# A helical minibinder against a TetR family regulator

An aspartate stands out among the leucines and other nonpolar side chains that line this site on a TetR family transcriptional regulator from Actinomycetes. The starting binder, 63 residues long, laid its second helix across the site and reached that aspartate with a tyrosine, while its first helix made further contacts alongside. Every structure and every verdict on binding here came from computation, and none from measurement.

Target sequence: MTSPRRRAPLTASDLDNAVLAVAAEHGLTNATIRNVAAHLGVSIGAVQHHFPTKDALYISAFTALVDRVTQRIDAVGHADDGALEDVLMELLPIDSRRRAEAQVMIEFSALATRAESLAAIQERTLARIRAALCDALSARGVDAPGVRATALLAMVDGLALHASSTTGAYPQEALDSVLRHQLTLILD

Starting binder: SDDDDDGLTSEERIEKYRKLYPDIQKEIQEIIDDSGDDIDLLELFAAVFFVFKYEVIADFLRR

The two are predicted to dock like this:
């Protein structure tokens, strides 16, 4: 007999996933208690039972976000042939979770255009990832690895922006094909 | 816009975020120092996550 009438109780994980799903679909500012409740098909009070304030909800959801990224990067194999492609794919919105992450990063980039301190943070952060890419390309014998690292990062970030801001134009295999093509050109 | 937040001061909320991202505490402190008391907590989180995501990828690339 298959008639479970009772739904499982909401968990913190269910709520974190809902926050990130709403953020991915509608942007961070729309990940409100109301919209999370609507996404889950529950009352606002049910959400507030777990997270009495917006700040509590955001802290929980962003903790889950950091944990997920950490786990995914730890799981990327260090197999030499695919590791560079696999780790750069982490920046692309290839599933709902990475779409939420890309949305956060795009929104920060927009904020940085309006604040010198945020622009300085962005500049230093981008310089460090470019240097790491440059070193990785140089270790593989790539010519002009600095220029090519800059171009590669810009291409990945641009793909993330376009894929996050359109519906259906950039399925995962298209993003993978573009990245793989560019890595093939750079590595040979 | 109301008293529904977690009842923490801005400084207490920022300290919670800083504990979530121990590996980038220097960058968090720079954002706090430049923003003063009026930082939007969502904006702070977006900045911190941006730095975190690129740094964890950079660390992977260096190995």

Each mutant was built on the best design so far, the incumbent, and compared with it.

## The two helices and the nonpolar face

The first mutant combined Tyr17Leu in helix 1 with Ala46Met in helix 2 and gave a predicted gain. Ala46 had touched only the target's Phe108, whereas methionine also reached Leu28 and Val104. Leu17 gave up the tyrosine's contact with target Ile59 and found no steady partner. A long, flexible side chain filling nonpolar space at position 46 was a plausible cause, but neither swap was tested alone. Both were carried forward in the new incumbent.

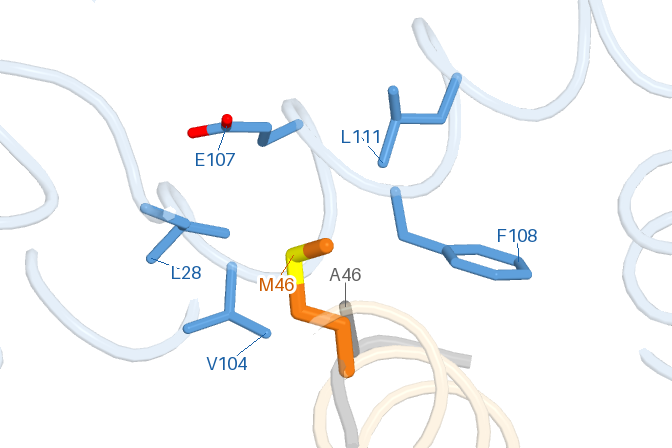
Ala46Met beside target Leu28, Val104, Glu107, Phe108 and Leu111, with the old side chain in gray, the new one in orange and target residues in blue. Each close-up shows one of several predicted models, with close polar atoms joined by dashes; the description keeps to bonds found in a majority of the models.

Phe49Thr, in the middle of helix 2, brought a predicted loss. The phenylalanine had nestled among the target's Phe62, Leu65, Val66, Val69, Glu101, Val104 and Met105, of which threonine kept only Phe62 and Val104. A small polar side chain probably left much of this largely hydrophobic pocket empty.

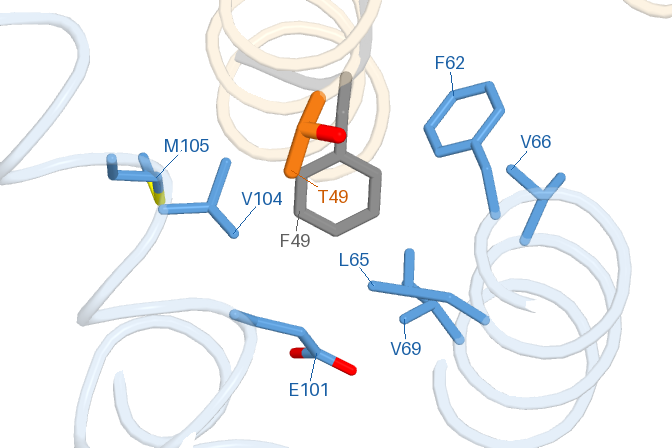
Phe49Thr with target Phe62, Leu65, Val66, Val69, Glu101, Val104 and Met105.

With Glu43Leu, near the start of helix 2, the prediction was a loss. Glutamate had rested against target Leu111, and leucine met Phe108 and Leu118 instead. Several helix 1 and loop contacts also shifted. The new pairing looked chemically reasonable, so the contacts offered no clear explanation.

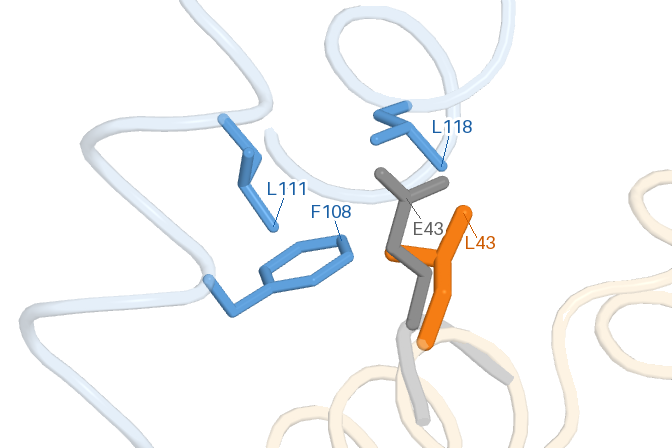
Glu43Leu with target Phe108, Leu111 and Leu118.

Phe49Trp produced a predicted loss. Tryptophan retained all the phenylalanine's partners and added a hydrogen bond to the backbone of target Glu101, so local contacts did not account for the result. The larger ring may have fitted the pocket less comfortably, and farther away the binder's Leu8 and Leu20 slipped off target Asp55 and Phe62, respectively.

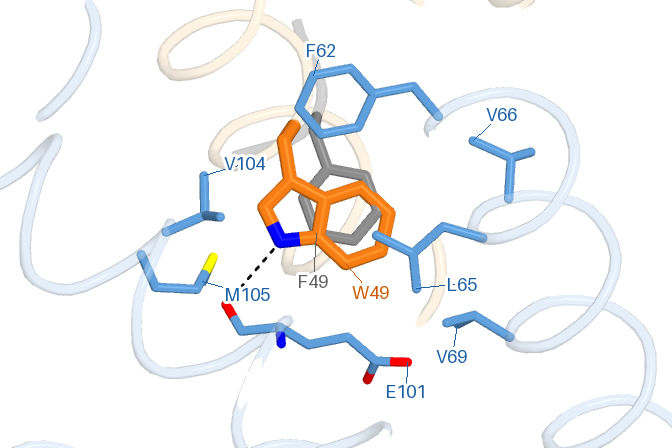
Phe49Trp among target Phe62, Leu65, Val66, Val69, Glu101, Val104 and Met105.

## The ends of the binder

Asp6Ala, in the N-terminal loop, left predicted binding about unchanged. Asp6 had made a backbone hydrogen bond to target Thr53 while sitting near the like charge of target Asp55. Alanine removed that charge but only grazed Thr53, and the backbone of the binder's Leu8 gained a hydrogen bond to Asp55. These effects may have canceled or simply mattered little, and the swap was not kept.

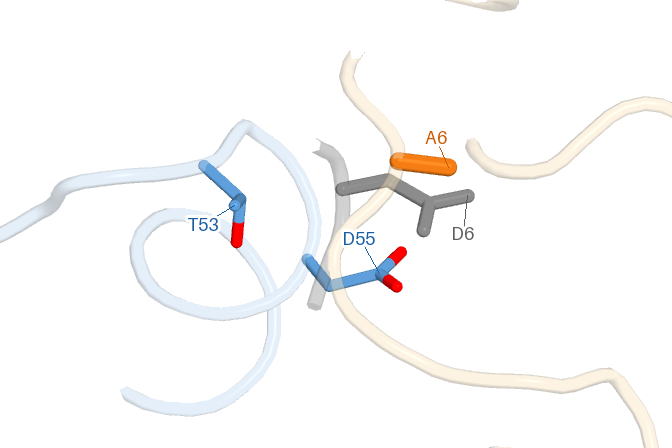
Asp6Ala near target Thr53 and Asp55.

Ala58Ile, late in helix 2, was paired with Arg63Met at the C-terminus, for a predicted loss. Isoleucine extended the alanine's contact with target Ile129 to Arg128 and Ala132. Arg63 had brushed the target's Gly77 and Ala79, and methionine brushed only Gly77. Crowding at position 58 or removal of the arginine's charge could have contributed, but the two could not be separated.

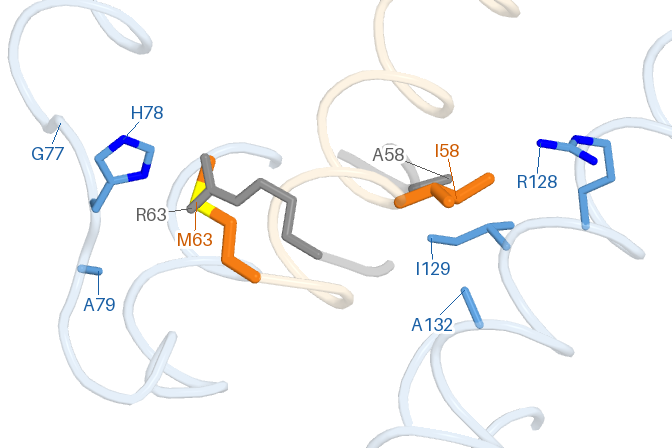
Ala58Ile and Arg63Met with target Gly77, His78, Ala79, Arg128, Ile129 and Ala132.

## Around the target's Asp157 and Thr125

A predicted loss followed Tyr54Val in helix 2. The tyrosine had lain against the target's Leu91, Met105, Thr125, Leu126 and Ile129, with a hydrogen bond to Asp157. Valine reached only Thr125 and Ile129. Tyrosine seemed well matched to this pocket because it carries a polar tip on a long hydrophobic body, although removing both together left their shares unknown.

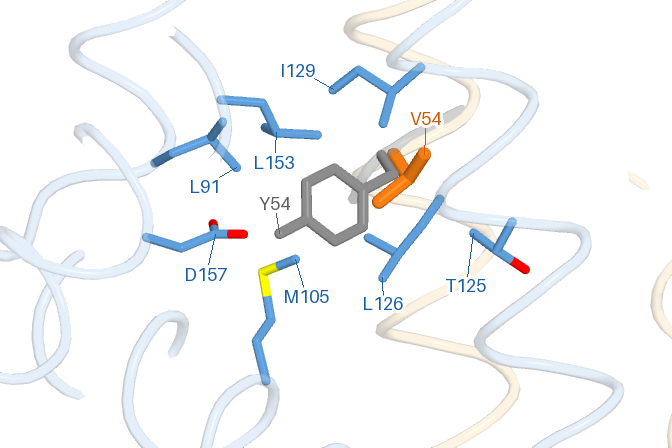
Tyr54Val with target Leu91, Met105, Thr125, Leu126, Ile129, Leu153 and Asp157.

Val51Ser, a turn earlier, registered a predicted loss. Nonpolar contact with target Thr125 gave way to a hydrogen bond with the same residue, and the binder's Leu8, Lys16 and Leu20 each lost a contact. A hydroxyl must give up water to bond at an interface, so the new bond may not have repaid the lost packing.

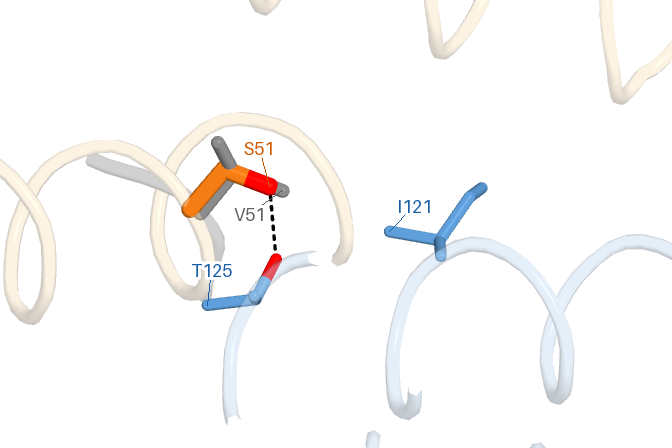
Val51Ser beside target Ile121 and Thr125.

## The nonpolar face under helix 2

The Glu43Phe mutant showed a predicted loss. The ring touched target Leu118 in place of Leu111, and the binder's nearby Met46 came away from target Leu28. Both hydrophobic replacements at position 43 had thus abandoned Leu111 and fared worse than glutamate, which suggested that nonpolar neighbors alone were a poor reason to remove this charge.

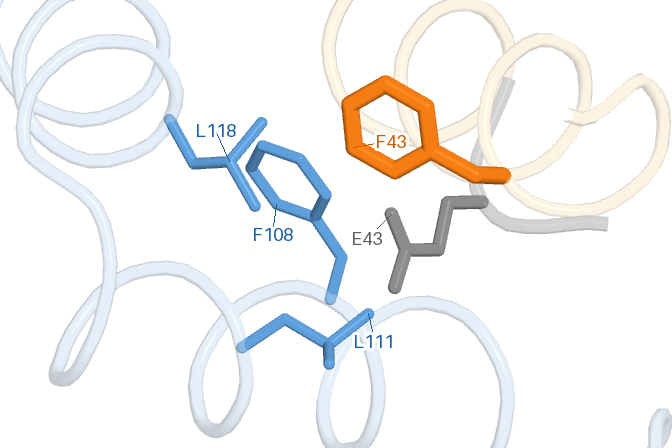
Glu43Phe with target Phe108, Leu111 and Leu118.

Phe49Leu also came out as a predicted loss. Of the phenylalanine's partners on the target, leucine held only Leu65 and Val104, so hydrophobic character was evidently not enough. Together with the threonine and tryptophan mutants, this pointed to a pocket suited to the size and flat shape of a phenyl ring.

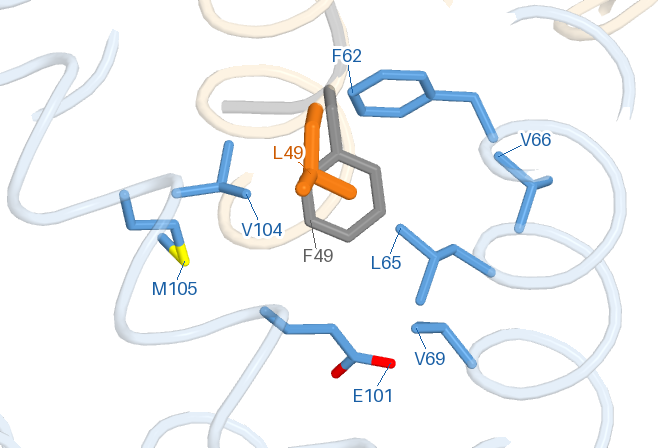
Phe49Leu in the pocket of target Phe62, Leu65, Val66, Val69, Glu101, Val104 and Met105.

For Phe52Ala, a turn further along, the outcome was a predicted loss. The ring had covered target Val66 and Val69, whereas alanine touched Val66 alone. The binder's Leu20 also lost hold of target Phe62 and Val66. The phenylalanine may therefore have both covered nonpolar surface and helped to seat helix 1.

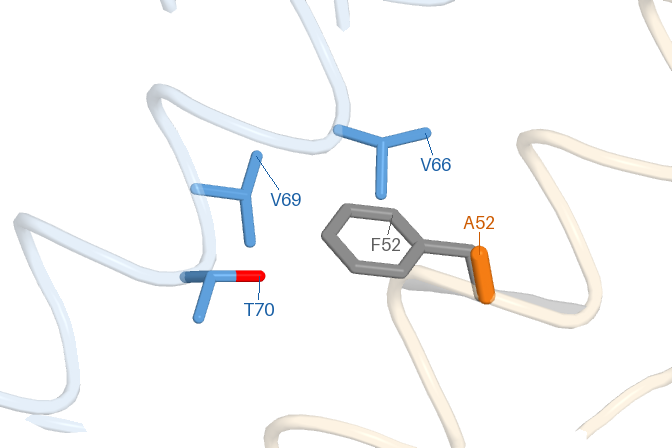
Phe52Ala with target Val66, Val69 and Thr70.

## The rim of the site

Phe60Val, near the end of helix 2, made no appreciable difference to predicted binding and was not adopted. Valine kept the target's Ile73 and Val87 but let go of Val76, Gly77 and Ala83. The ring's extra reach toward the target loop apparently added little, in contrast to the aromatic side chains nearer the middle of the helix.

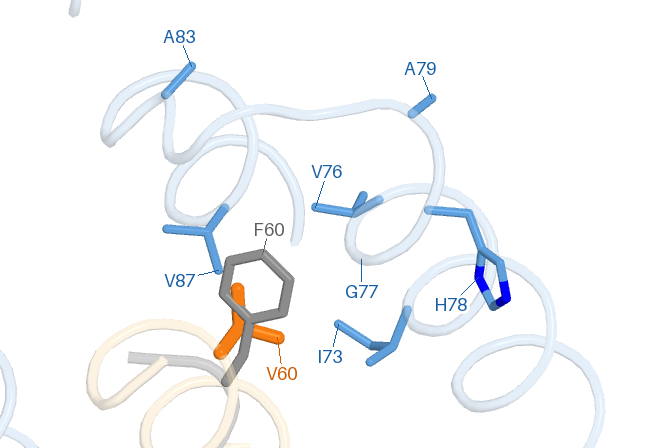
Phe60Val with target Ile73, Val76, Gly77, His78, Ala79, Ala83 and Val87.

At the other end of that helix, Leu42Tyr led to a predicted loss. Leucine had fitted against the target's Leu28, Thr29 and Tyr58. Tyrosine kept Tyr58 but turned to target Lys54, which it both touched and hydrogen-bonded. The longer side chain seemed to have traded a snug position by Leu28 and Thr29 for a less useful polar contact.

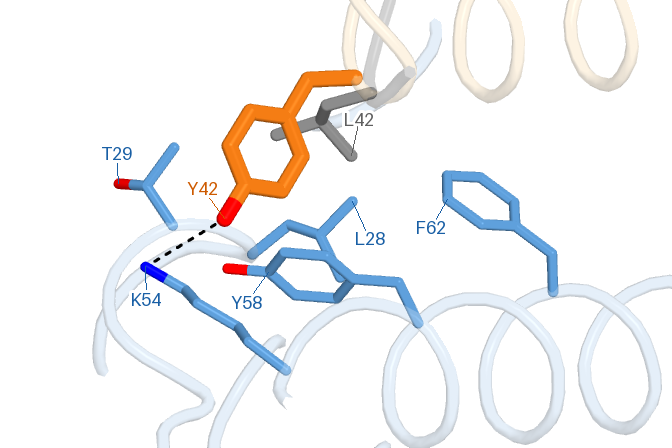
Leu42Tyr with target Leu28, Thr29, Lys54, Tyr58 and Phe62.

Combining Leu42Val with Phe49Leu resulted in a predicted loss. Val42 stayed on target Leu28 and Thr29 but fell short of Tyr58, while Leu49 retained only the target's Phe62, Leu65 and Val104. Phe49Leu had already been unfavorable alone and could have explained the result, leaving the effect of valine unresolved.

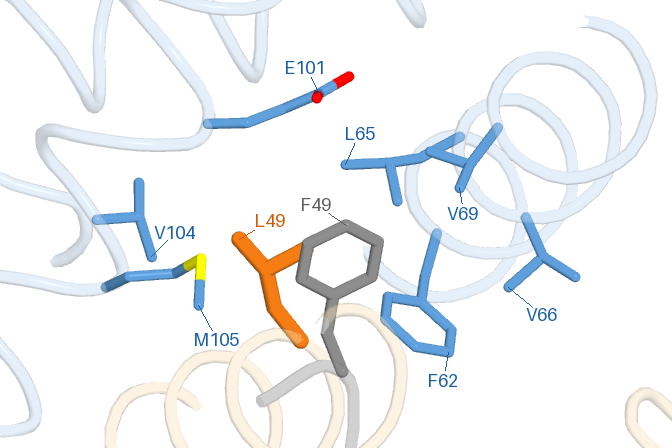
Phe49Leu, one of this mutant's two swaps, with target Phe62, Leu65, Val66, Val69, Glu101, Val104 and Met105.

## Helix 1 and the flank by the target's Phe62

Ile31Thr, in helix 1, yielded a predicted gain. Isoleucine had touched target Ile121; threonine preserved that contact, added Ser117 and formed a hydrogen bond with Arg124. Its methyl and hydroxyl groups plausibly suited this partly polar patch.

The binder's N-terminal region also settled differently. Arg13 moved its salt bridge from target Asp55 to Asp74, Ser10 hydrogen-bonded to Asp74, and Ile14 met target Thr70, while Leu8 and Lys16 lost contacts. Some of the gain may have come from this rearrangement. The mutant became the incumbent.

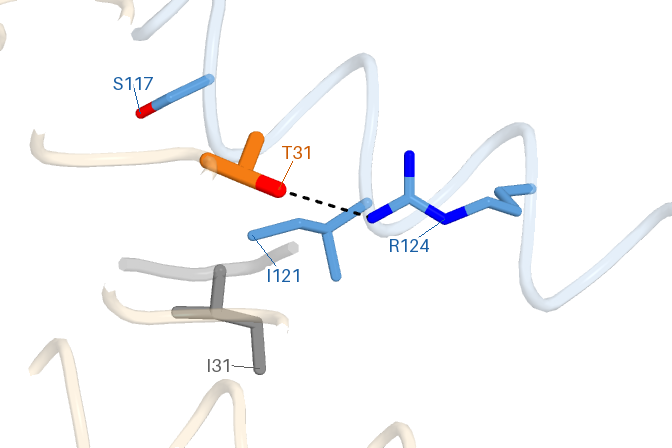
Ile31Thr with target Ser117, Ile121 and Arg124.

Phe45Gln, in helix 2, was about neutral in the prediction and was not retained. Phenylalanine had touched target Ile59 and Phe62. Glutamine kept Phe62, and the binder's Leu41 picked up Ile59, which may explain why the ring was dispensable.

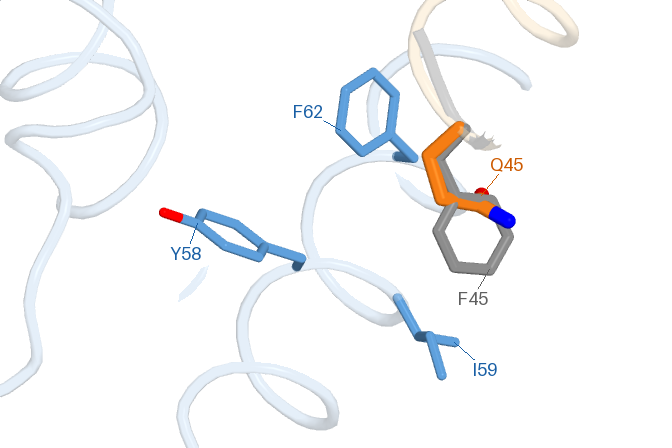
Phe45Gln beside target Tyr58, Ile59 and Phe62.

Phe45Gln together with Ala58Val gave neither a clear predicted gain nor a loss. Gln45 behaved as before, and valine firmed up the alanine's glancing contacts with target Ile129 and Ala132. Elsewhere some contacts formed and others broke, including the salt bridge from the binder's Glu27 to target Arg128. Since Phe45Gln alone was neutral, valine appeared tolerated but of no evident benefit, and the incumbent stood.

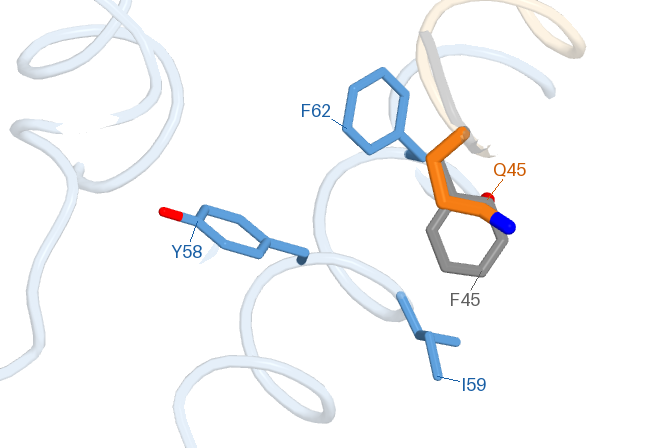
Phe45Gln, one of this mutant's two swaps, with target Tyr58, Ile59 and Phe62.

## The resulting complex

The best design carried Tyr17Leu, Ile31Thr and Ala46Met. It showed a large predicted gain over the start, and its interface was modeled with confidence. In this complex Leu17 rested on target Thr70, and Met46 lay among the target's Leu28, Phe62, Val104, Glu107, Phe108 and Leu111.

Final binder: SDDDDDGLTSEERIEKLRKLYPDIQKEIQETIDDSGDDIDLLELFMAVFFVFKYEVIADFLRR

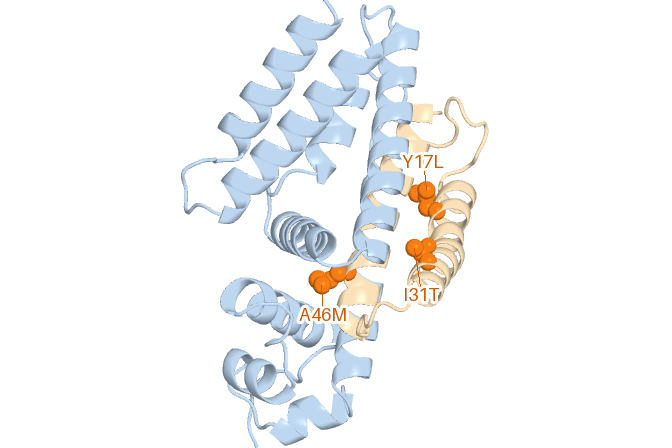
The whole final complex, with the target in pale blue, the binder in pale orange and the side chains that differ from the start as orange spheres.

## What the target wants

The predictions favored a helix anchored by central aromatic side chains: Phe49 in the pocket around target Leu65, Val104 and Met105, Phe52 over target Val66 and Val69, and Tyr54 reaching past nonpolar residues to target Asp157. Around them, the preferred binder had leucine at 42, glutamate at 43 and valine at 51. Methionine at 46 filled space beside target Phe108, though its predicted benefit was seen only together with Leu17. On helix 1, threonine at 31 was favored over isoleucine where target Ile121 adjoins Ser117 and Arg124.

Binder positions 6, 45 and 60 tolerated the replacements tried. The predictions argued against shrinking the central aromatics, enlarging position 42 or 49, putting serine at 51, and making position 43 hydrophobic. An added hydrogen bond was not enough by itself: those from Trp49, Ser51 and Tyr42 all accompanied predicted losses, whereas the favored Thr31 added its bond while keeping the existing contact with target Ile121.